Minibinder designs against a Rhodothermus marinus VapC toxin

The most distinctive residue of this site is a phenylalanine, which sits in a helix beside a leucine and just ahead of a short acidic stretch. It belongs to the target, a type II toxin-antitoxin system VapC family toxin from Rhodothermus marinus. The binder is a 68-residue minibinder that lays two helices against it.

Target sequence: MPERYLLDTHVLLWVLFDPERIPERVRERLIDPHFEVYFSAASVWEIAIKAQIGRLKLTLDLNAIVEAAKHSGFEPLAIHTEHAAKIVDLPLHHRDPFDRILVAQAIVEKARLLTADSALIKCQNVELI

Starting binder: DKSEKRKSFLKEAMKYSKALDVLRRKIRKAKKENGGPKADNVPEVKKLTKKYDKKMEELVNYRKNLKQ

The predicted pose of the binder on its target:
């Protein structure tokens, strides 16, 4: 089976704008041909909200960011009803809804969610960078 | 094919990220020497900030060209 990564929102932004913040061992995996690397519509939605409320300054139009990610070999992952339904199986930790849908997507898609948030380490299918 | 795109992208993005990090450090040093974090209006800091912004624009334009 192909190995699959799903980038969390911060890791997606670091890949695109500040890749030095990603450890070298992780960057090596991101270029490994045995891996498929996805980014979620949920992350795009989170970025849009943060930009709209002034908590994130975007240097590009958000659609241009999405197209740049696609052309750089990162695959967009839509949110399907199965992803949303999976949330009911997640522990009740009062987590950010964006984190919850990302974990759910990782489980359904049999991917590893790459994150720097150590609070997610207890969740299934999570890899701390 | 997609992994080669990721490899090519990360190699180029790292060059810009390193250049931006150098400029960030110079700005931090210039601010420390000229009145701390609020020294944004000092001419040396403004000059370095303009260089940072230009390099960031180059990174943004590199990403736009990947669409093609």
């Amino acid at each position: 089976m192909p190995e699959r990564y799903l980038l969390d929102t911060h890791v997606l932004l670091w890949v695109l704008f500040d890749p030095e913040r990603i450890p070298e061992r992780v960057r090596e995996r991101l270029i490994d041909p045995h891996f498929e690397v996805y980014f979620s519509a949920a992350s795009v939605w989170e970025i849009a909200i943060k930009a709209q409320i002034g908590r994130l300054k975007l240097t590009l139009d958000l659609n241009a960011i999405v197209e740049a990610a696609k052309h750089s070999g990162f695959e967009p992952l839509a949110i399907h009803t199965e992803h949303a339904a999976k949330i009911v199986d997640l522990p009740l930790h009062h987590r950010d809804p964006f984190d919850r849908i990302l974990v759910a997507q990782a489980i359904v898609e049999k991917a590893r969610l790459l994150t720097a948030d150590s609070a997610l380490i207890k969740c299934q299918n999570v890899e701390l960078i | 094919d997609k992994s080669e795109k990721r490899k090519s992208f990360l190699k180029e993005a790292m060059k810009y990220s390193k250049a931006l990090d150098v400029l960030r450090r110079k700005i931090r040093k210039a601010k420390k020497e000229n009145g701390g974090p609020k020294a944004d209006n000092v001419p040396e800091v403004k000059k370095l900030t303009k260089k940072y912004d230009k390099k960031m624009e180059e990174l943004v334009n590199y990403r736009k060209n990947l669409k093609q």

All structures and binding outcomes here are computed predictions, not measurements. Each design adds one mutation to the template, meaning the best binder so far, and is compared with it.

Design 1. M56->T shortens a methionine in the binder's second helix that only grazes target T59. The variant is predicted to keep the strength of the template, and the mutation is not retained. Threonine makes no lasting contact with the target, which suggests that the methionine's touch contributes little.

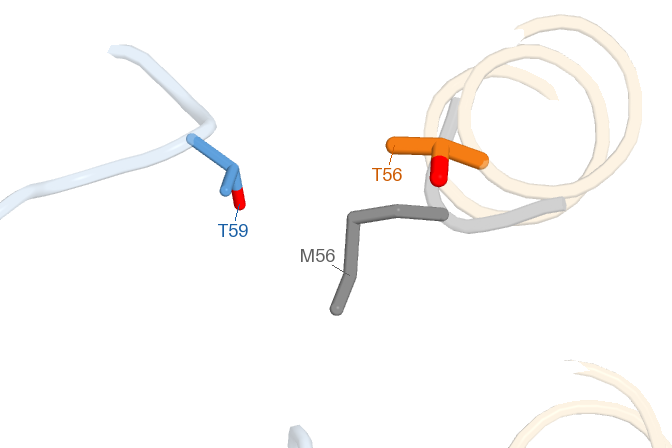
M56->T near target T59, with the old side chain in gray, the new one in orange and target residues in blue. Dashes in these pictures mark polar contacts in a single prediction; the text follows the consensus of the predictions, so the two can differ.

Design 2. L66->R puts a charge in the binder's C-terminal loop, where leucine brushes target A68, H71 and S72. For predicted binding the mutation is inconsequential, and the template stays as it is. The arginine finds no steady partner on the target. These light contacts at the end of the chain appear dispensable.

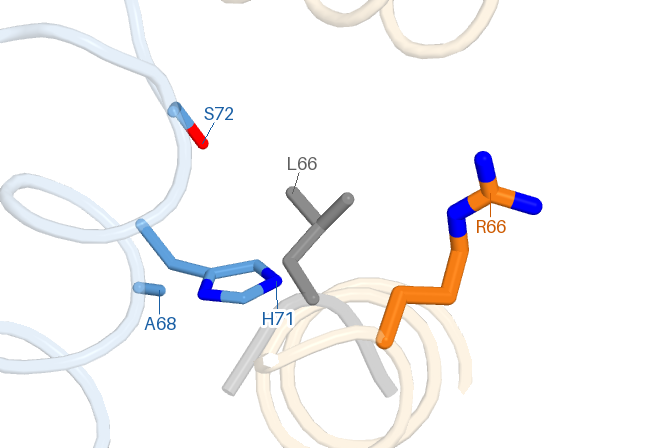
L66->R with target A68, H71 and S72.

Design 3. S3->D acidifies a position near the start of the binder's first helix, where serine rests against P33 in a target loop. The modelled association is weaker than in the template, so serine stays. The variant cannot be placed on the target with confidence, leaving its contacts unknown. One possibility is that a carboxylate gives up water beside the nonpolar proline ring and gets nothing in return.

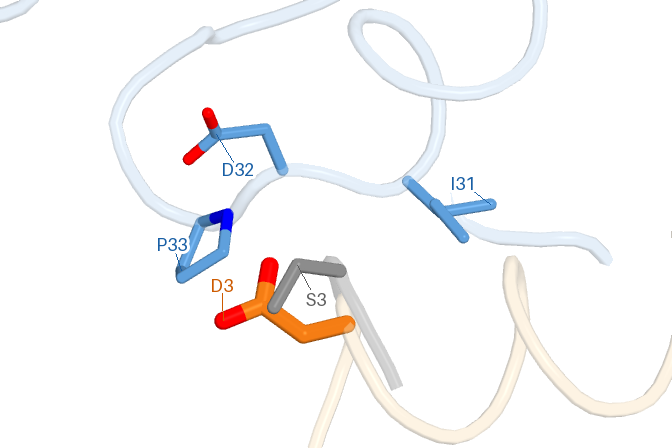
S3->D with target I31, D32 and P33.

Design 4. S3->K places a long, positive side chain at the same contact with target P33. Relative to the template, predicted binding deteriorates, and the mutation is dropped. Again there is no reliable pose to inspect. Since both signs of charge fare worse, simple repulsion from nearby target D32 is unlikely to be the whole explanation.

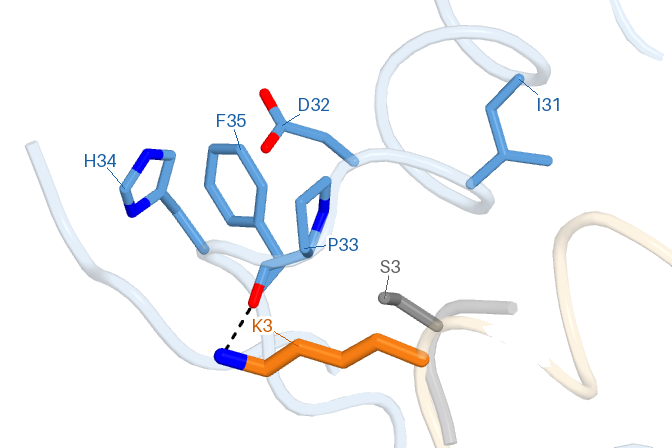
S3->K beside the target stretch from I31 to F35.

Design 5. K67->R exchanges one basic residue for another in the binder's C-terminal loop, where lysine lightly touches target E67 and H71. The computed interaction holds at the template's strength, and lysine is kept. Arginine lies more fully against both residues but forms no salt bridge with the glutamate. Closer contact from a presumably mobile tail seems to be worth little.

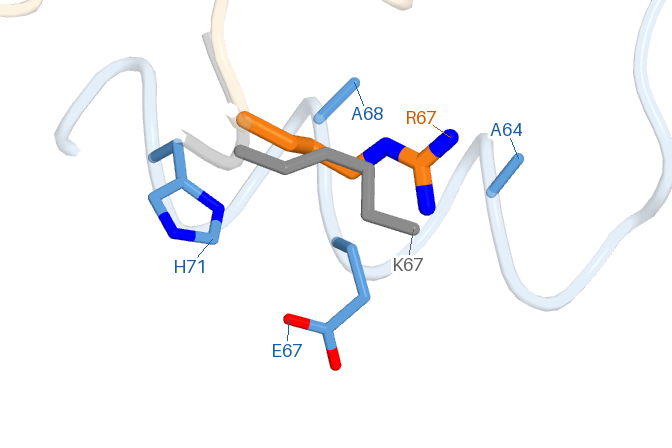
K67->R with target A64, E67, A68 and H71.

Design 6. L10->E replaces a leucine in the binder's first helix that makes glancing contact with target V15, P19, R27, L30 and I31. The mutation is very harmful to predicted binding and is discarded. No dependable pose emerges. Apart from R27, the leucine's target neighbours are nonpolar, so a likely cause is the loss of a hydrophobic filler, perhaps compounded by burying a charge.

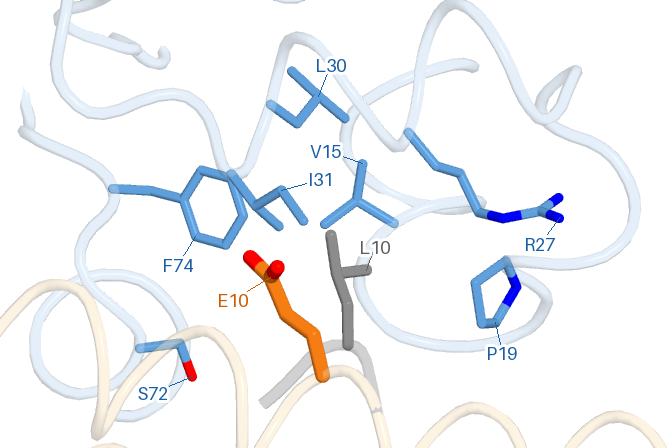
L10->E, laid onto the earlier design's pose, with target V15, P19, R27, L30, I31, S72 and F74.

Design 7. S3->E swaps the binder serine beside target P33 for an acid with more reach than aspartate. The variant is expected to hold the target more weakly than the template does, and it is set aside. Its placement is also uncertain. The extra methylene apparently does not resolve the difficulty of having a charge here.

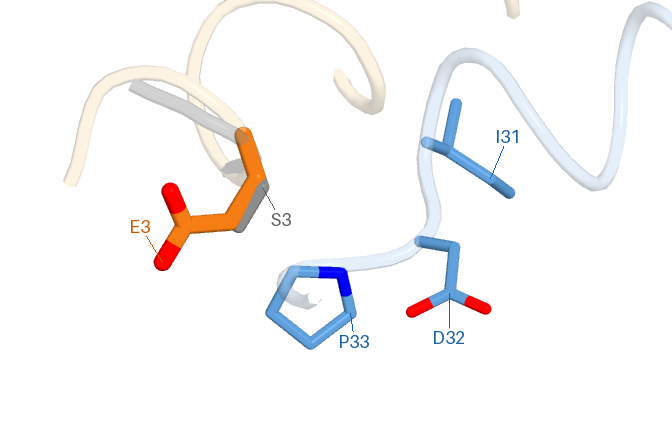
S3->E with target I31, D32 and P33.

Design 8. L10->A trims to a methyl group the binder leucine that skims target V15, P19, R27, L30 and I31. Predicted binding falls far below the template's, so leucine stays. The model again settles on no trustworthy pose. Alanine is uncharged and favors helices, which points to the missing nonpolar bulk as the cause. A side chain can touch each neighbour lightly and still matter by filling the space among them.

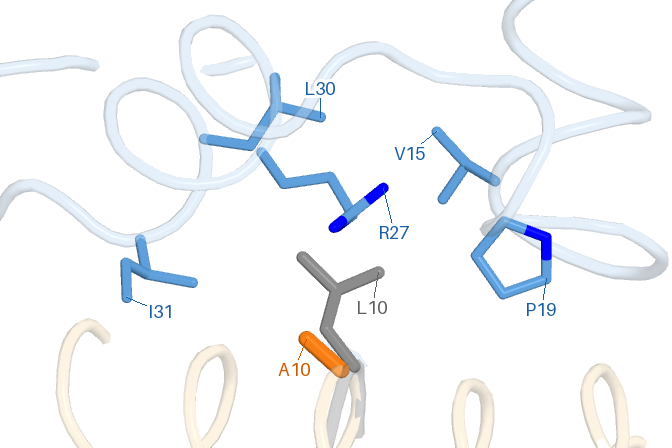
L10->A, laid onto the earlier design's pose, with target V15, P19, R27, L30 and I31.

Design 9. K18->R alters a lysine in the binder's first helix that lies against target E20. The interaction is predicted to be about as strong as the template's, and the mutation is not adopted. Arginine only grazes the glutamate. Neither residue forms a salt bridge with it, so this is probably a loose, peripheral contact.

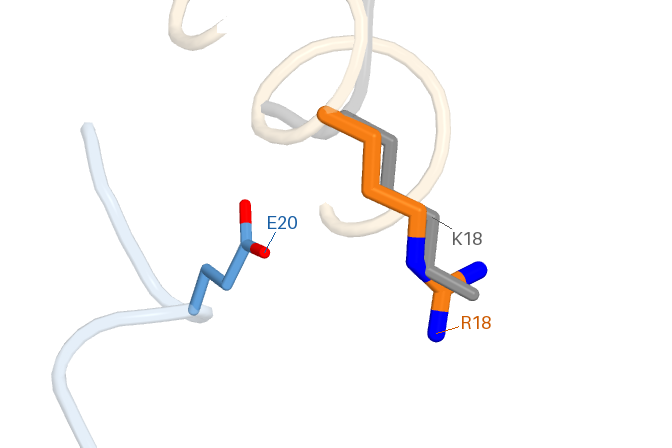
K18->R beside target E20.

Design 10. R63->I removes an arginine from the binder's second helix that hydrogen bonds to the backbone of target L16 and lies against L16, F17 and A68. For predicted binding the mutation is highly beneficial, and this design becomes the template. Isoleucine gives up the hydrogen bond and nestles against target F17 and L60, while binder L10 gains firmer contact with target I31. The patch around F17 is hydrophobic, and the arginine's hydrogen bond probably did not repay the cost of holding a charge there.

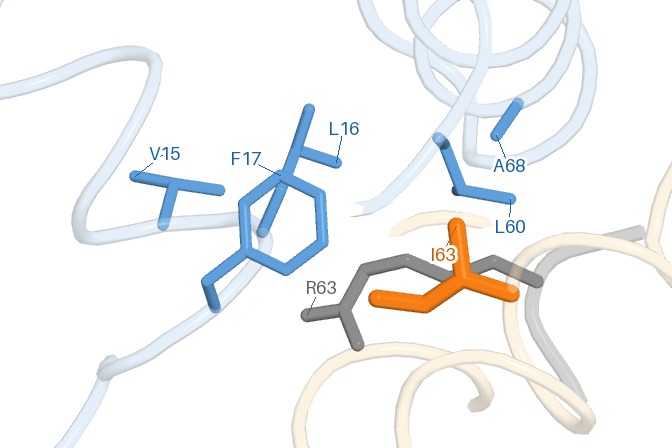
R63->I with target V15, L16, F17, L60 and A68.

Design 11. K64->R changes the next binder residue, a lysine resting on target L60. The modelled association is as strong as in the template, which is left unchanged. Arginine rests on the same leucine. Either side chain can presumably offer its aliphatic stem while keeping its charged tip in water.

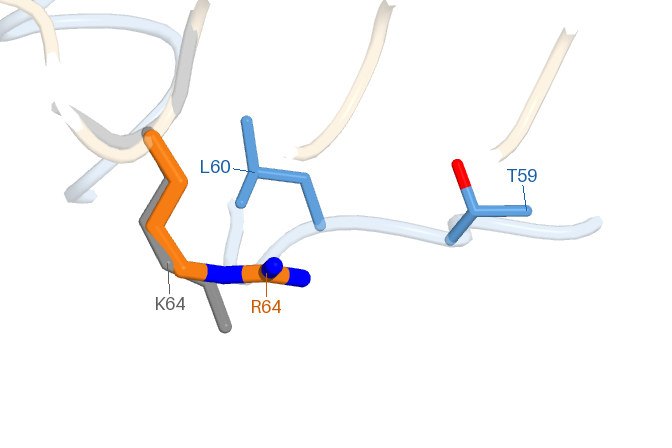
K64->R with target T59 and L60.

Design 12. K67->Q neutralizes the binder's loop lysine, which in the current template has a backbone hydrogen bond with target H71. Predicted binding persists unchanged, and the mutation is not carried forward. Glutamine instead hydrogen bonds to the backbone of target A64 and leans on A64 and E67. Elsewhere, binder L10 gains contact with target L30, and binder R24 comes near the like charge of target R21. With lysine, arginine and glutamine performing alike, the position seems permissive.

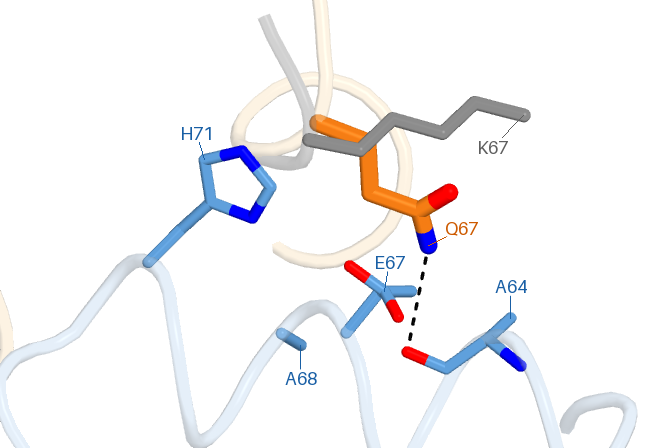
K67->Q with target A64, E67, A68 and H71.

Design 13. V60->L enlarges a valine in the binder's second helix that sits against target T59 and L60. The computed interaction matches the template's in strength, so valine remains. Leucine keeps both contacts and also reaches target F17. The contacts do not explain why this added packing brings no benefit.

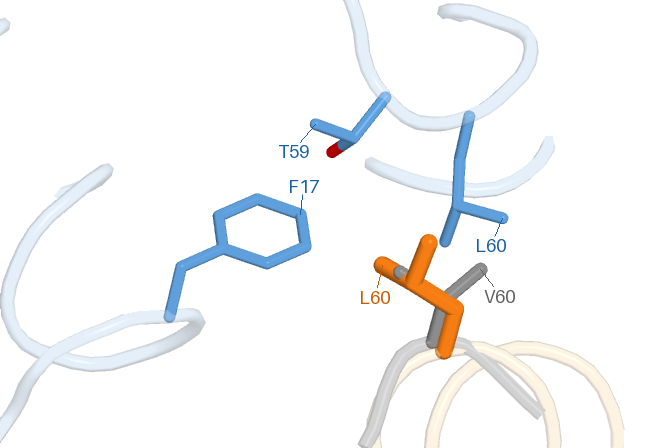
V60->L with target F17, T59 and L60.

Design 14. S3->R brings a guanidinium group to the binder position where serine meets target P33. The mutation is severely harmful to predicted binding and is rejected. Arginine still lies against P33 and even hydrogen bonds to its backbone, while binder K5 loses contact with target G73. These small shifts hardly account for so large a drop, but the result fits the other charged substitutions here.

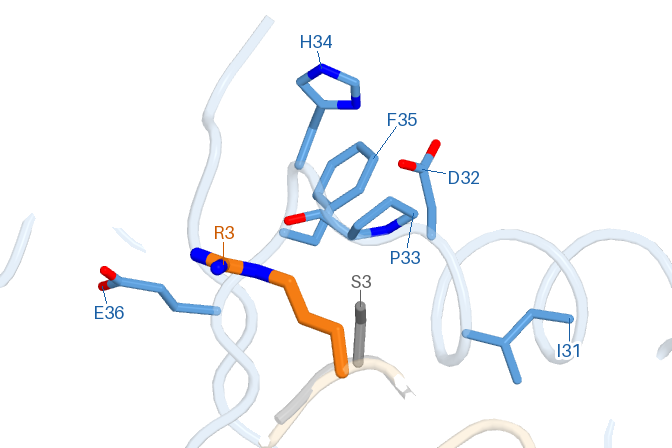
S3->R beside the target stretch from I31 to E36.

Design 15. R6->K keeps the charge of an arginine in the binder's first helix that hydrogen bonds to the backbone of target L30, D32, F35 and G73 and packs against L30, V37, G73 and F74. The modelled association is far weaker than in the template, and arginine is retained. Lysine keeps the bonds to L30 and F35 and the main-chain bond to target S72, but loses those to D32 and G73, and touches I31 in place of V37. Binder K5 and L10 also lose contact with target G73 and I31, respectively. A broad, flat guanidinium can probably span backbone carbonyls that a single amino group cannot reach together.

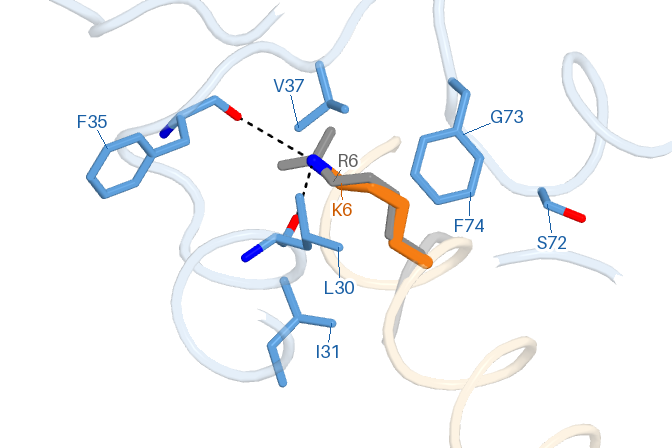
R6->K with target L30, I31, F35, V37, S72, G73 and F74.

Design 16. D21->N converts an acid to an amide in the binder's first helix, where aspartate sits against the like charge of target E20. Relative to the template, predicted binding improves, and this design takes its place. Asparagine hydrogen bonds to target D18 and E20, and binder L10 gains contact with target L30. With almost no change of shape, the mutation likely both removes a repulsion and supplies a donor to this acidic stretch.

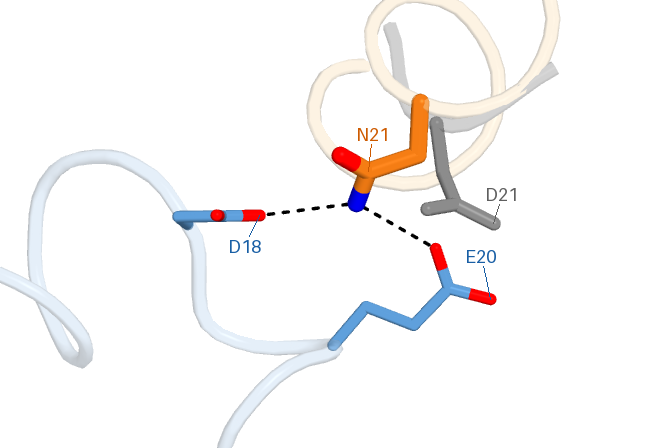
D21->N with target D18 and E20.

Design 17. I63->L moves the branch point of the binder isoleucine that lies against target F17 and L60. The interaction is predicted to gain strength, and the variant becomes the template. Leucine keeps both contacts and adds target A68. Binder F9, V60 and L66 gain packing against target F74, T59 and A68, respectively, while binder K5 loses its contact with target S72. Leucine's shape probably suits the patch better, and its greater helix propensity may also help.

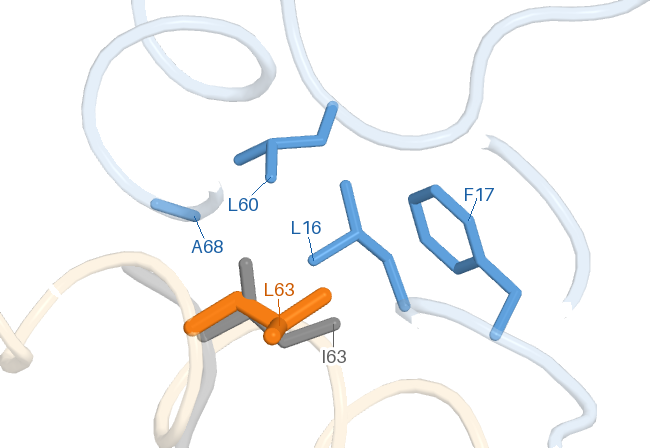
I63->L with target L16, F17, L60 and A68.

Design 18. S3->L puts a larger, nonpolar side chain where the binder serine touches target P33. For predicted binding the mutation makes no real difference, and serine is kept. Leucine packs against target I31 as well as P33, and binder K5 regains target S72. However, binder K2 no longer packs against target E75, and binder R6 loses its bond to the backbone of target D32, so gains and losses may cancel. Tolerance of leucine suggests that charge, more than size, troubled the other variants at this position.

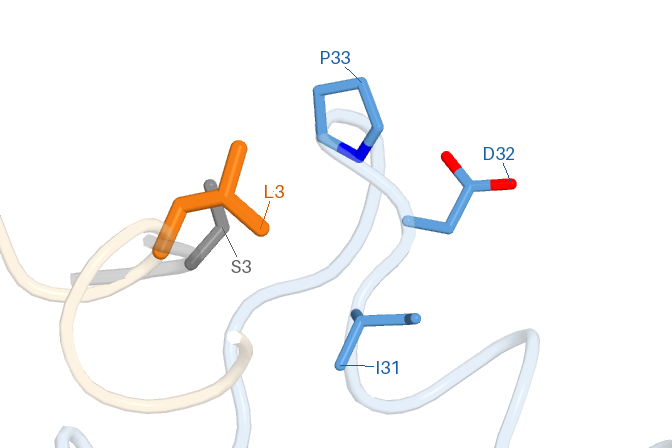
S3->L with target I31, D32 and P33.

The best binder overall is design 17, which carries D21->N/R63->L relative to the start. It is predicted to bind far better than the starting binder, and its interface is modelled with confidence.

Final binder: DKSEKRKSFLKEAMKYSKALNVLRRKIRKAKKENGGPKADNVPEVKKLTKKYDKKMEELVNYLKNLKQ

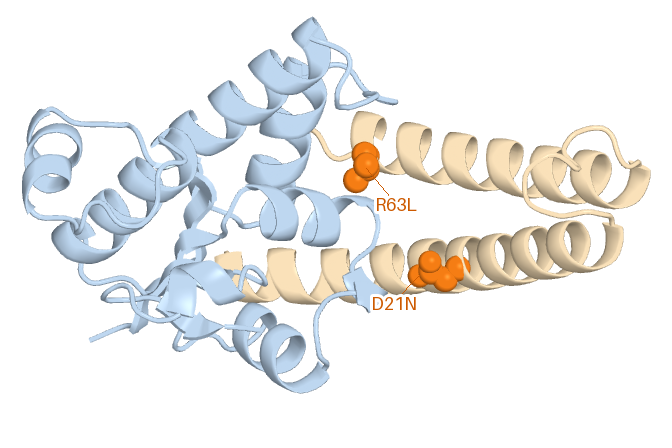
The whole final complex, with the target in pale blue, the binder in pale orange and the side chains that differ from the start as orange spheres.

The predictions favor a binder that covers the target's F17 patch, including L60 and A68, with a nonpolar side chain from position 63. Leucine does best there, ahead of isoleucine and well ahead of arginine. In the binder's first helix, they favor arginine at position 6 to engage the target backbone at L30, D32, F35 and G73, and a bulky hydrophobe such as leucine at position 10, next to target I31. At binder position 21, facing target D18 and E20, they prefer a neutral hydrogen bond donor such as asparagine.

Binder F9 against target V15, L16 and F74, M14 against target P19, and the salt bridges from binder K2 and R24 to target E75 and D18 also belong to the modelled interface, though no design tests them. Binder positions 18, 56, 60, 64, 66 and 67 tolerate the substitutions tried without predicted gain. On the binder, the predictions argue against a charge of either sign at position 3, lysine at 6, a small or acidic residue at 10, an acid at 21 and arginine at 63.